# Fitting an antibody to a bacterial ABM domain protein

A lone aspartate stands out in this binding site, the only charged side chain among nonpolar and neutral polar neighbours. The site belongs to a bacterial ABM domain-containing protein, and the binder is an antibody Fv.

Target sequence: MANITVLVSYRSLPDQIDLAKRDLTSLIATVQAIEADCGGITLLQDANDPTRFTLFENWPSQAVFLGPHMQQPHIQAFIQKAGAFLAGPPDISFWHPASRP

Starting design: VH: QVQLVQSGAEVKKPGASVKVSCKASGYTFIYQLINWVRQAPGQGLEWMGEILFLNGSTYYDEKFQGRVTMTRDTSISTAYMELSRLRSDDTAVYYCARLAQDDGNFGFYWGQGTTVTVSS VL: DIQMTQSPSFLSASVGDRVTITCRASQSVSSYLAWYQQKPEKAPKRLIYKASTLDSGVPSRFSGSGSGTEFTLTISSLQPEDFATYYCQQVLSNPKTFGQGTKLEIK

Here is the predicted structure of the unmutated complex.
Amino acid sequence: MANITVLVSYRSLPDQIDLAKRDLTSLIATVQAIEADCGGITLLQDANDPTRFTLFENWPSQAVFLGPHMQQPHIQAFIQKAGAFLAGPPDISFWHPASRP
Amino acid sequence: QVQLVQSGAEVKKPGASVKVSCKASGYTFIYQLINWVRQAPGQGLEWMGEILFLNGSTYYDEKFQGRVTMTRDTSISTAYMELSRLRSDDTAVYYCARLAQDDGNFGFYWGQGTTVTVSS
Amino acid sequence: DIQMTQSPSFLSASVGDRVTITCRASQSVSSYLAWYQQKPEKAPKRLIYKASTLDSGVPSRFSGSGSGTEFTLTISSLQPEDFATYYCQQVLSNPKTFGQGTKLEIK
């Protein structure tokens, strides 16, 4: 199966940077612990804007990410509470390697 | 309660276009993938494509490339499927479907279907 | 594209029977398979996702099994409301293809 890279970008509310980082970190730990099909997630914070976060994620396919992954109770729970610390919905994009580093 | 309400039945002539709407109510989750599936009379289910409600990204089955356009309007929670250059074998019931949470239950929900009849 | 082949295409059975419907994928779909029930003139209803997980509110007489290329839907004791057409669908990759369906009729 070809794997897919998913970039998920959030902006925190200005006064909630630490909460956003903590809750995103906790979500990532949960996903990696219980979703066997997750190929890894790295949390990145923008070097010039600390309110901006990007998750670099590996999954089996776009279909798996958008369907079965999004059905997970921990994902649904995160989304319902996210408005307390995130400024809006994420930007989500899907990528294949164009060249190797 | 989650409801997916589709636009009403349509009768079209060959060569025309049809645009079917699918309005969601009863929830606020905007990350969902909207699937479009059709079923010709007496036939099985045929996946047409999908649109990610969040950013409008689409994937169309090769069979419909060049004739189908899927769009959405986030402000009214509505997805659209437009099929152009209709021919008689496009006569079918067209469904939208998506994941949603209803009263604490996660499920995969379907609209009621829209009958499109293409005849001369 | 991944092709999904169901068998049998048509099944006649009596209330109380155990029935099994098979779905085969042209290549591995891991466990990314869903099962749907459709009654005449109604929209489909998802019964099972991820090969074996029942959707909320689906009776426990329904079960799914399999991984890779071969999957089964089993109804352990057929009820009058179970006479319908059943479809499998792979959801590993786009296009998310359906099987051709299995019509289950009363004997």

Every structure and every shift in binding described here comes from computation, and none has been measured. Binder residues are marked VH or VL and numbered sequentially along each chain. Each mutant is built on, and compared with, the best design so far, called the template.

## The aspartate and the helical face

Problem: What does VL S28->F do in CDR-L1?

Solution: It is predicted to weaken binding greatly. The serine has no lasting contact with the target, and with phenylalanine the antibody cannot be placed reliably. The contacts leave the loss unexplained.

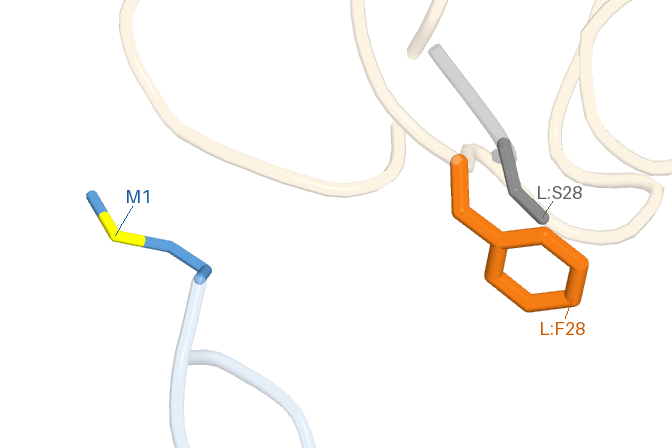
VL S28->F is shown with target M1, with the old side chain gray, the new one orange and the target blue. The close-ups each come from a single predicted structure, whose polar contacts are dashed; a bond that most other predictions lack is treated as absent in the text.

Problem: How does VH F106->T / VL K50->H fare, in CDR-H3 and CDR-L2?

Solution: Predicted affinity is about the same, so the template stays. VH F106 rests against target Q76, whereas threonine meets target Q71. Histidine, shorter than lysine and mostly neutral, gives up the salt bridge to target D37. Either that bridge is worth little or the swaps offset each other.

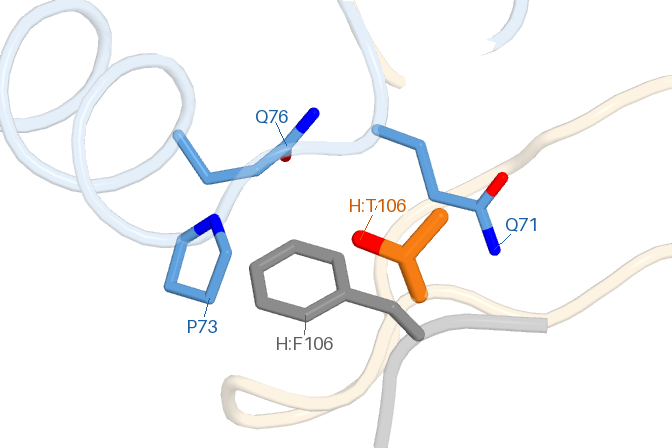
VH F106->T is shown with target Q71, P73 and Q76.

Problem: What follows from VH L33->Y / VH L99->E, in CDR-H1 and CDR-H3?

Solution: This mutant is expected to be a far weaker binder. In the template, VH L33 lies against target L66, and VH L99 against target M70 and Q71. The mutant has no dependable bound structure. A bulky ring may crowd the first spot, or a charge may be costly to bury in the second.

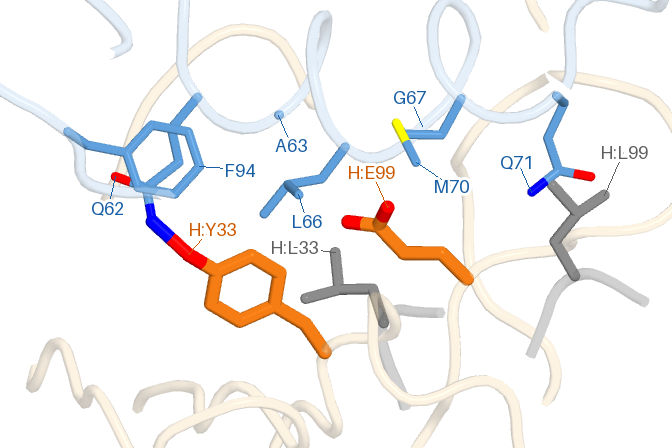
VH L33->Y / VH L99->E is shown with target residues including L66, M70 and Q71.

## The strand and the neighbourhood of target P68

Problem: What happens with VH N55->M in CDR-H2?

Solution: Predicted affinity is much lower. Asparagine hydrogen-bonds to the backbone of target I92, in a strand, and the mutant finds no convincing placement. Methionine lacks the amide for that bond, which plausibly accounts for the loss.

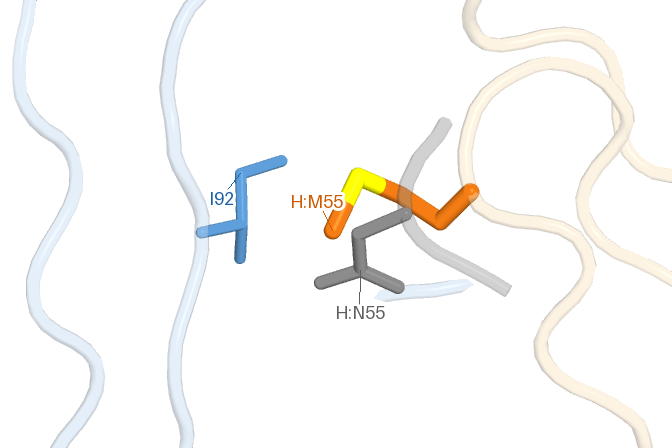
VH N55->M is shown with target I92.

Problem: And VL V91->E, in CDR-L3?

Solution: The swap is predicted to strengthen binding, and it joins the template. Valine and glutamate alike only graze target A63, V64 and P68, so the contacts do not reveal why the charge helps.

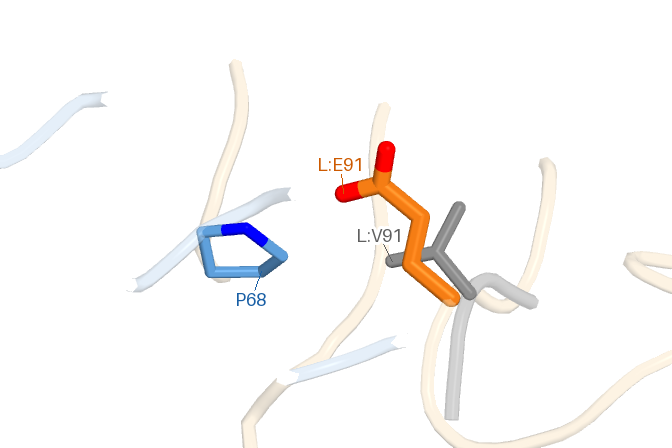
VL V91->E is shown with target P68.

## The glutamines and the proline pair

Problem: What does VH F106->Y bring to CDR-H3?

Solution: It is predicted to be tolerated, with no real gain, and is not kept. Both rings lean on target Q76, and the added hydroxyl appears to find no useful partner.

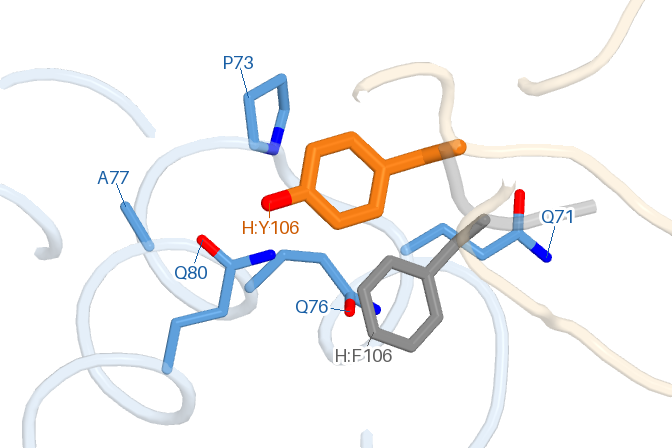
VH F106->Y is shown with target Q71, P73, Q76, A77 and Q80.

Problem: How does CDR-H1 respond to VH I30->T / VH L33->I?

Solution: The pair is predicted to weaken binding. The partners stay the same, target P89 for VH 30 and target L66 for VH 33. Threonine offers less nonpolar surface, and isoleucine branches closer to the backbone than leucine, so either could loosen the fit.

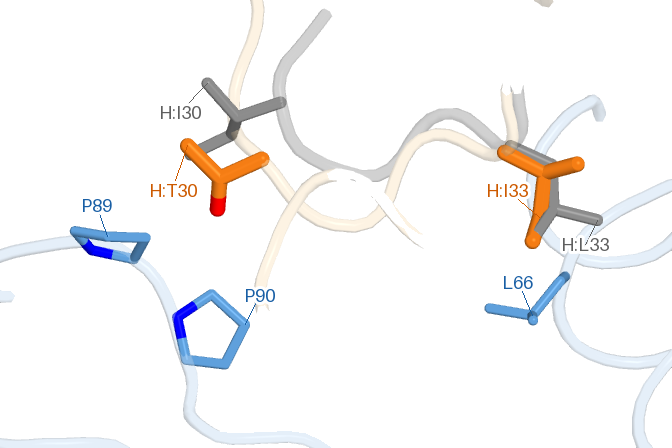
VH I30->T / VH L33->I is shown with target L66, P89 and P90.

Problem: What comes of VH L54->M / VL Y32->V / VL L92->Y, across CDR-H2, CDR-L1 and CDR-L3?

Solution: The combination is predicted to be severely damaging. In the template, VH L54 covers target P89 and I92, and VL L92 makes a backbone hydrogen bond with target S61. VL Y32 hydrogen-bonds to target D37 while lying against target V64 and P68. The mutant cannot be positioned with confidence. Valine has neither the hydroxyl nor the reach of tyrosine, which makes it a suspect, but no swap is tested alone.

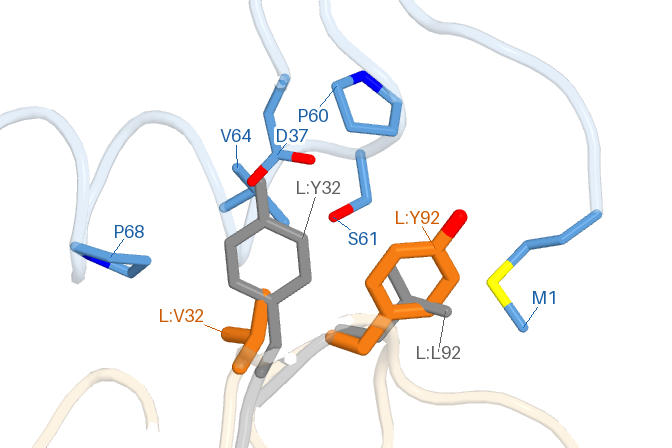
VL Y32->V / VL L92->Y is shown with target residues including D37, S61, V64 and P68.

## Around target A63 and P89

Problem: What is the effect of VH F106->I / VL K96->R, in CDR-H3 and CDR-L3?

Solution: Predicted affinity is higher, and both swaps enter the template. Isoleucine keeps the contact with target Q76. Arginine rests on target A63 as lysine does, but also hydrogen-bonds to its backbone, a job that suits the several donors of a guanidinium group. Elsewhere, VH L54 picks up target P90. The new bond may contribute, though the credit belongs to the pair.

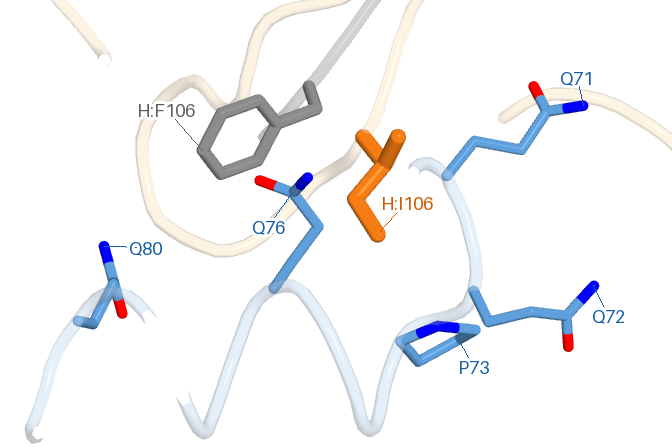
VH F106->I is shown with target Q71, Q72, P73, Q76 and Q80.

Problem: What about VH I30->L in CDR-H1?

Solution: Predicted binding hardly moves, and the template is unchanged. Isoleucine touches target P89 while leucine has no steady partner, suggesting that this contact counts for little.

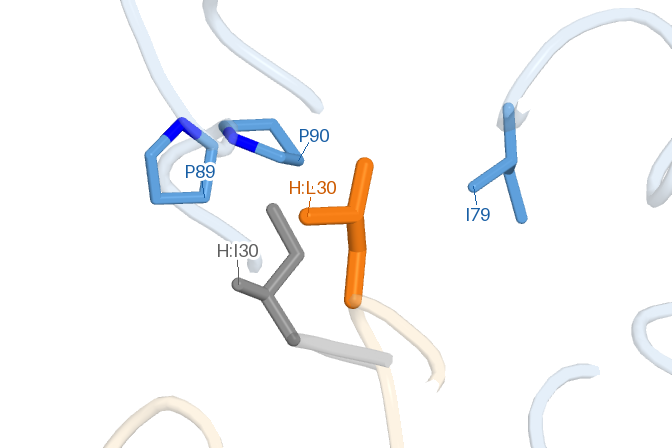
VH I30->L is shown with target I79, P89 and P90.

Problem: How does VL R96->I fare in CDR-L3?

Solution: This mutant is expected to be a much weaker binder. Isoleucine only brushes target A63, and its side chain cannot make arginine's hydrogen bond. VH Y31 gains target P89, evidently too little to compensate. VL 96 seems to need a long hydrogen-bond donor.

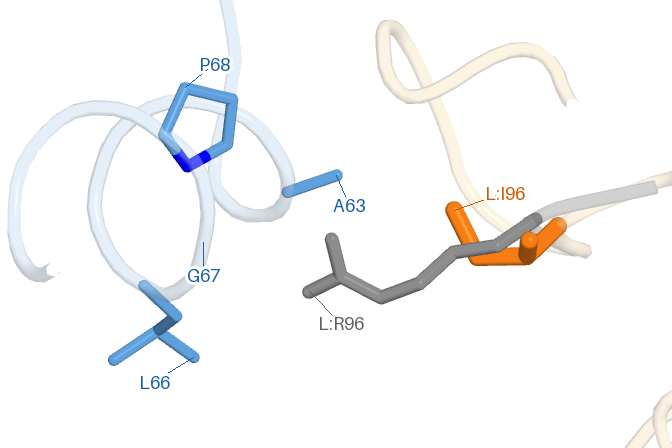
VL R96->I is shown with target A63, L66, G67 and P68.

## Target L66 and the nonpolar patch

Problem: What results from VH L33->M / VL Y49->H / VL N94->W, in CDR-H1, the framework and CDR-L3?

Solution: The set is predicted to be tolerated, about level with the template, and is not carried forward. Methionine keeps target L66. Where asparagine skims target A63, tryptophan spreads over target Q62, A63 and L66, but histidine loses the tyrosine's contact with target Q71. VH Y59 gains target L66, VH Y31 trades target M70 for P89, and VH L54 loses target P90 and I92. Gains and losses may simply cancel.

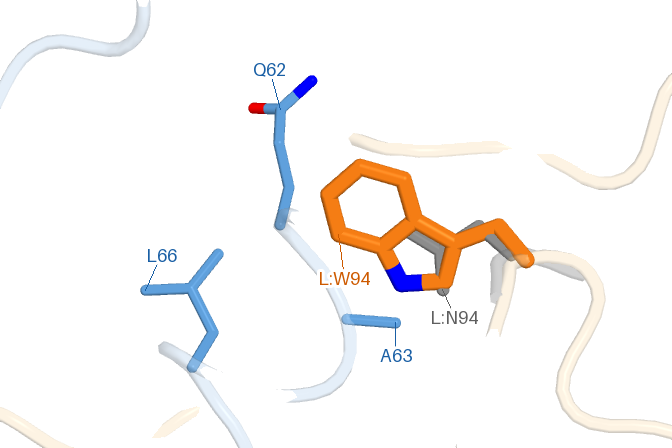
VL N94->W is shown with target Q62, A63 and L66.

Problem: What does VH F29->S / VH L33->P do in CDR-H1?

Solution: It is predicted to weaken binding sharply. Serine drops the ring's contact with target I79, while proline still meets target L66. VH Y31 gains target P89 and VH Q32 bonds to the backbone of target L66. However, VH L54 leaves target P89 and P90, and VL R96 loses its bond to target A63. Proline restricts the backbone, so a reshaped loop may be shifting the whole interface.

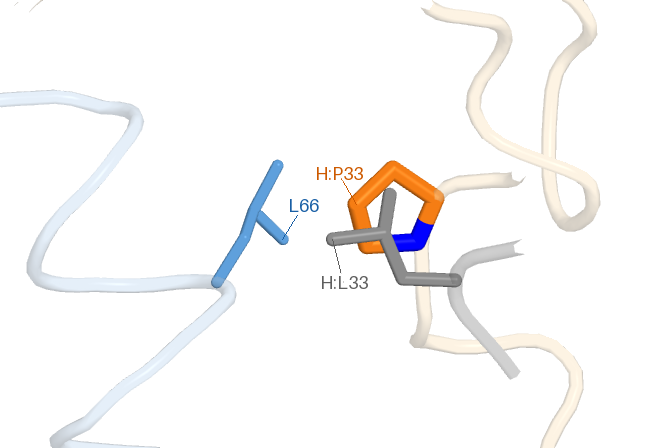
VH L33->P is shown with target L66.

Problem: And VH I30->L / VH L52->I / VL N94->D, in CDR-H1, CDR-H2 and CDR-L3?

Solution: Predicted affinity is far lower. VH 30 moves from target P89 to I79, VH 52 moves from target L66 to F94, and VH L54 loses target P90 and I92. Aspartate, like asparagine, scarcely reaches the target. Since VH I30->L is tolerated alone, the other swaps or their combination with it are the likelier cause.

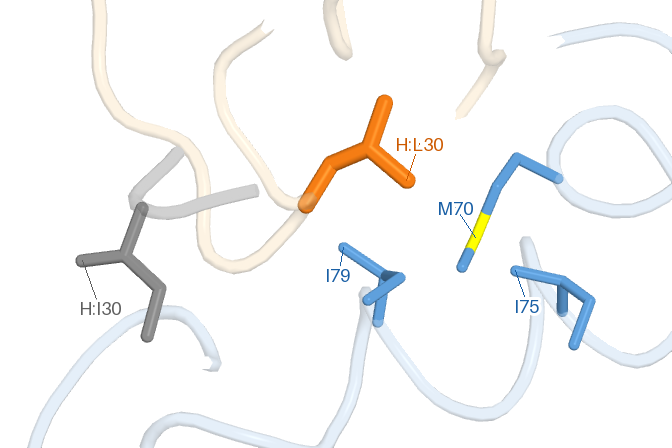
VH I30->L is shown with target M70, I75 and I79, with the old binder overlaid on the new pose.

Problem: What follows from VH F29->S / VH I30->L / VH Y31->W, all in CDR-H1?

Solution: The set is predicted to be advantageous and becomes the template. Serine keeps only a glancing contact with target I79, and leucine holds target P89. Tryptophan retains the tyrosine's partners, target M70, I79, P90 and I92, and adds target V8 and F65. Its larger ring plausibly fills this nonpolar patch better, although no mutant isolates it. The presence of VH S29 here also points toward proline as the trouble in VH F29->S / VH L33->P.

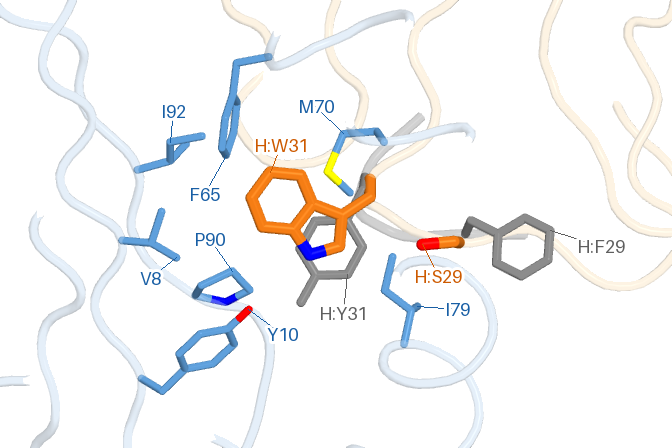
VH F29->S / VH Y31->W is shown with target V8, Y10, F65, M70, I79, P90 and I92.

## The whole interface

The best design carries VH F29->S / VH I30->L / VH Y31->W / VH F106->I / VL V91->E / VL K96->R. Its interface is modelled with confidence, and it is expected to be a far stronger binder than the starting design.

Final design: VH: QVQLVQSGAEVKKPGASVKVSCKASGYTSLWQLINWVRQAPGQGLEWMGEILFLNGSTYYDEKFQGRVTMTRDTSISTAYMELSRLRSDDTAVYYCARLAQDDGNIGFYWGQGTTVTVSS VL: DIQMTQSPSFLSASVGDRVTITCRASQSVSSYLAWYQQKPEKAPKRLIYKASTLDSGVPSRFSGSGSGTEFTLTISSLQPEDFATYYCQQELSNPRTFGQGTKLEIK

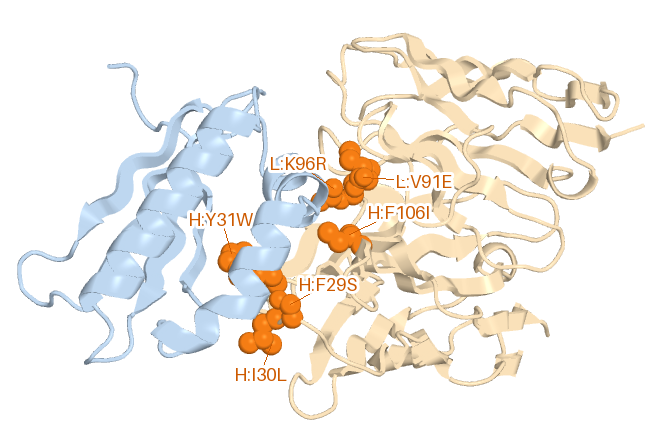
The final complex is shown with the target pale blue, the binder pale orange and the changed side chains as orange spheres.

The predictions favor a largely nonpolar VH surface. That means a large aromatic at VH 31 against target V8, F65, M70 and I79, leucines at VH 33 and 52 on target L66, and leucine at VH 54 over target P89, P90 and I92. VH 106 accepts varied side chains, and VH 30 takes leucine or isoleucine.

In VL, they favor polar groups: arginine at VL 96 for the backbone of target A63, tyrosine retained at VL 32 beside target D37, and glutamate at VL 91, for reasons that remain unclear.

They argue against phenylalanine at VL 28, isoleucine at VL 96 and methionine in place of asparagine at VH 55. On the less direct evidence of combined swaps, they also discourage proline, tyrosine or isoleucine at VH 33, isoleucine at VH 52, glutamate at VH 99 and valine at VL 32.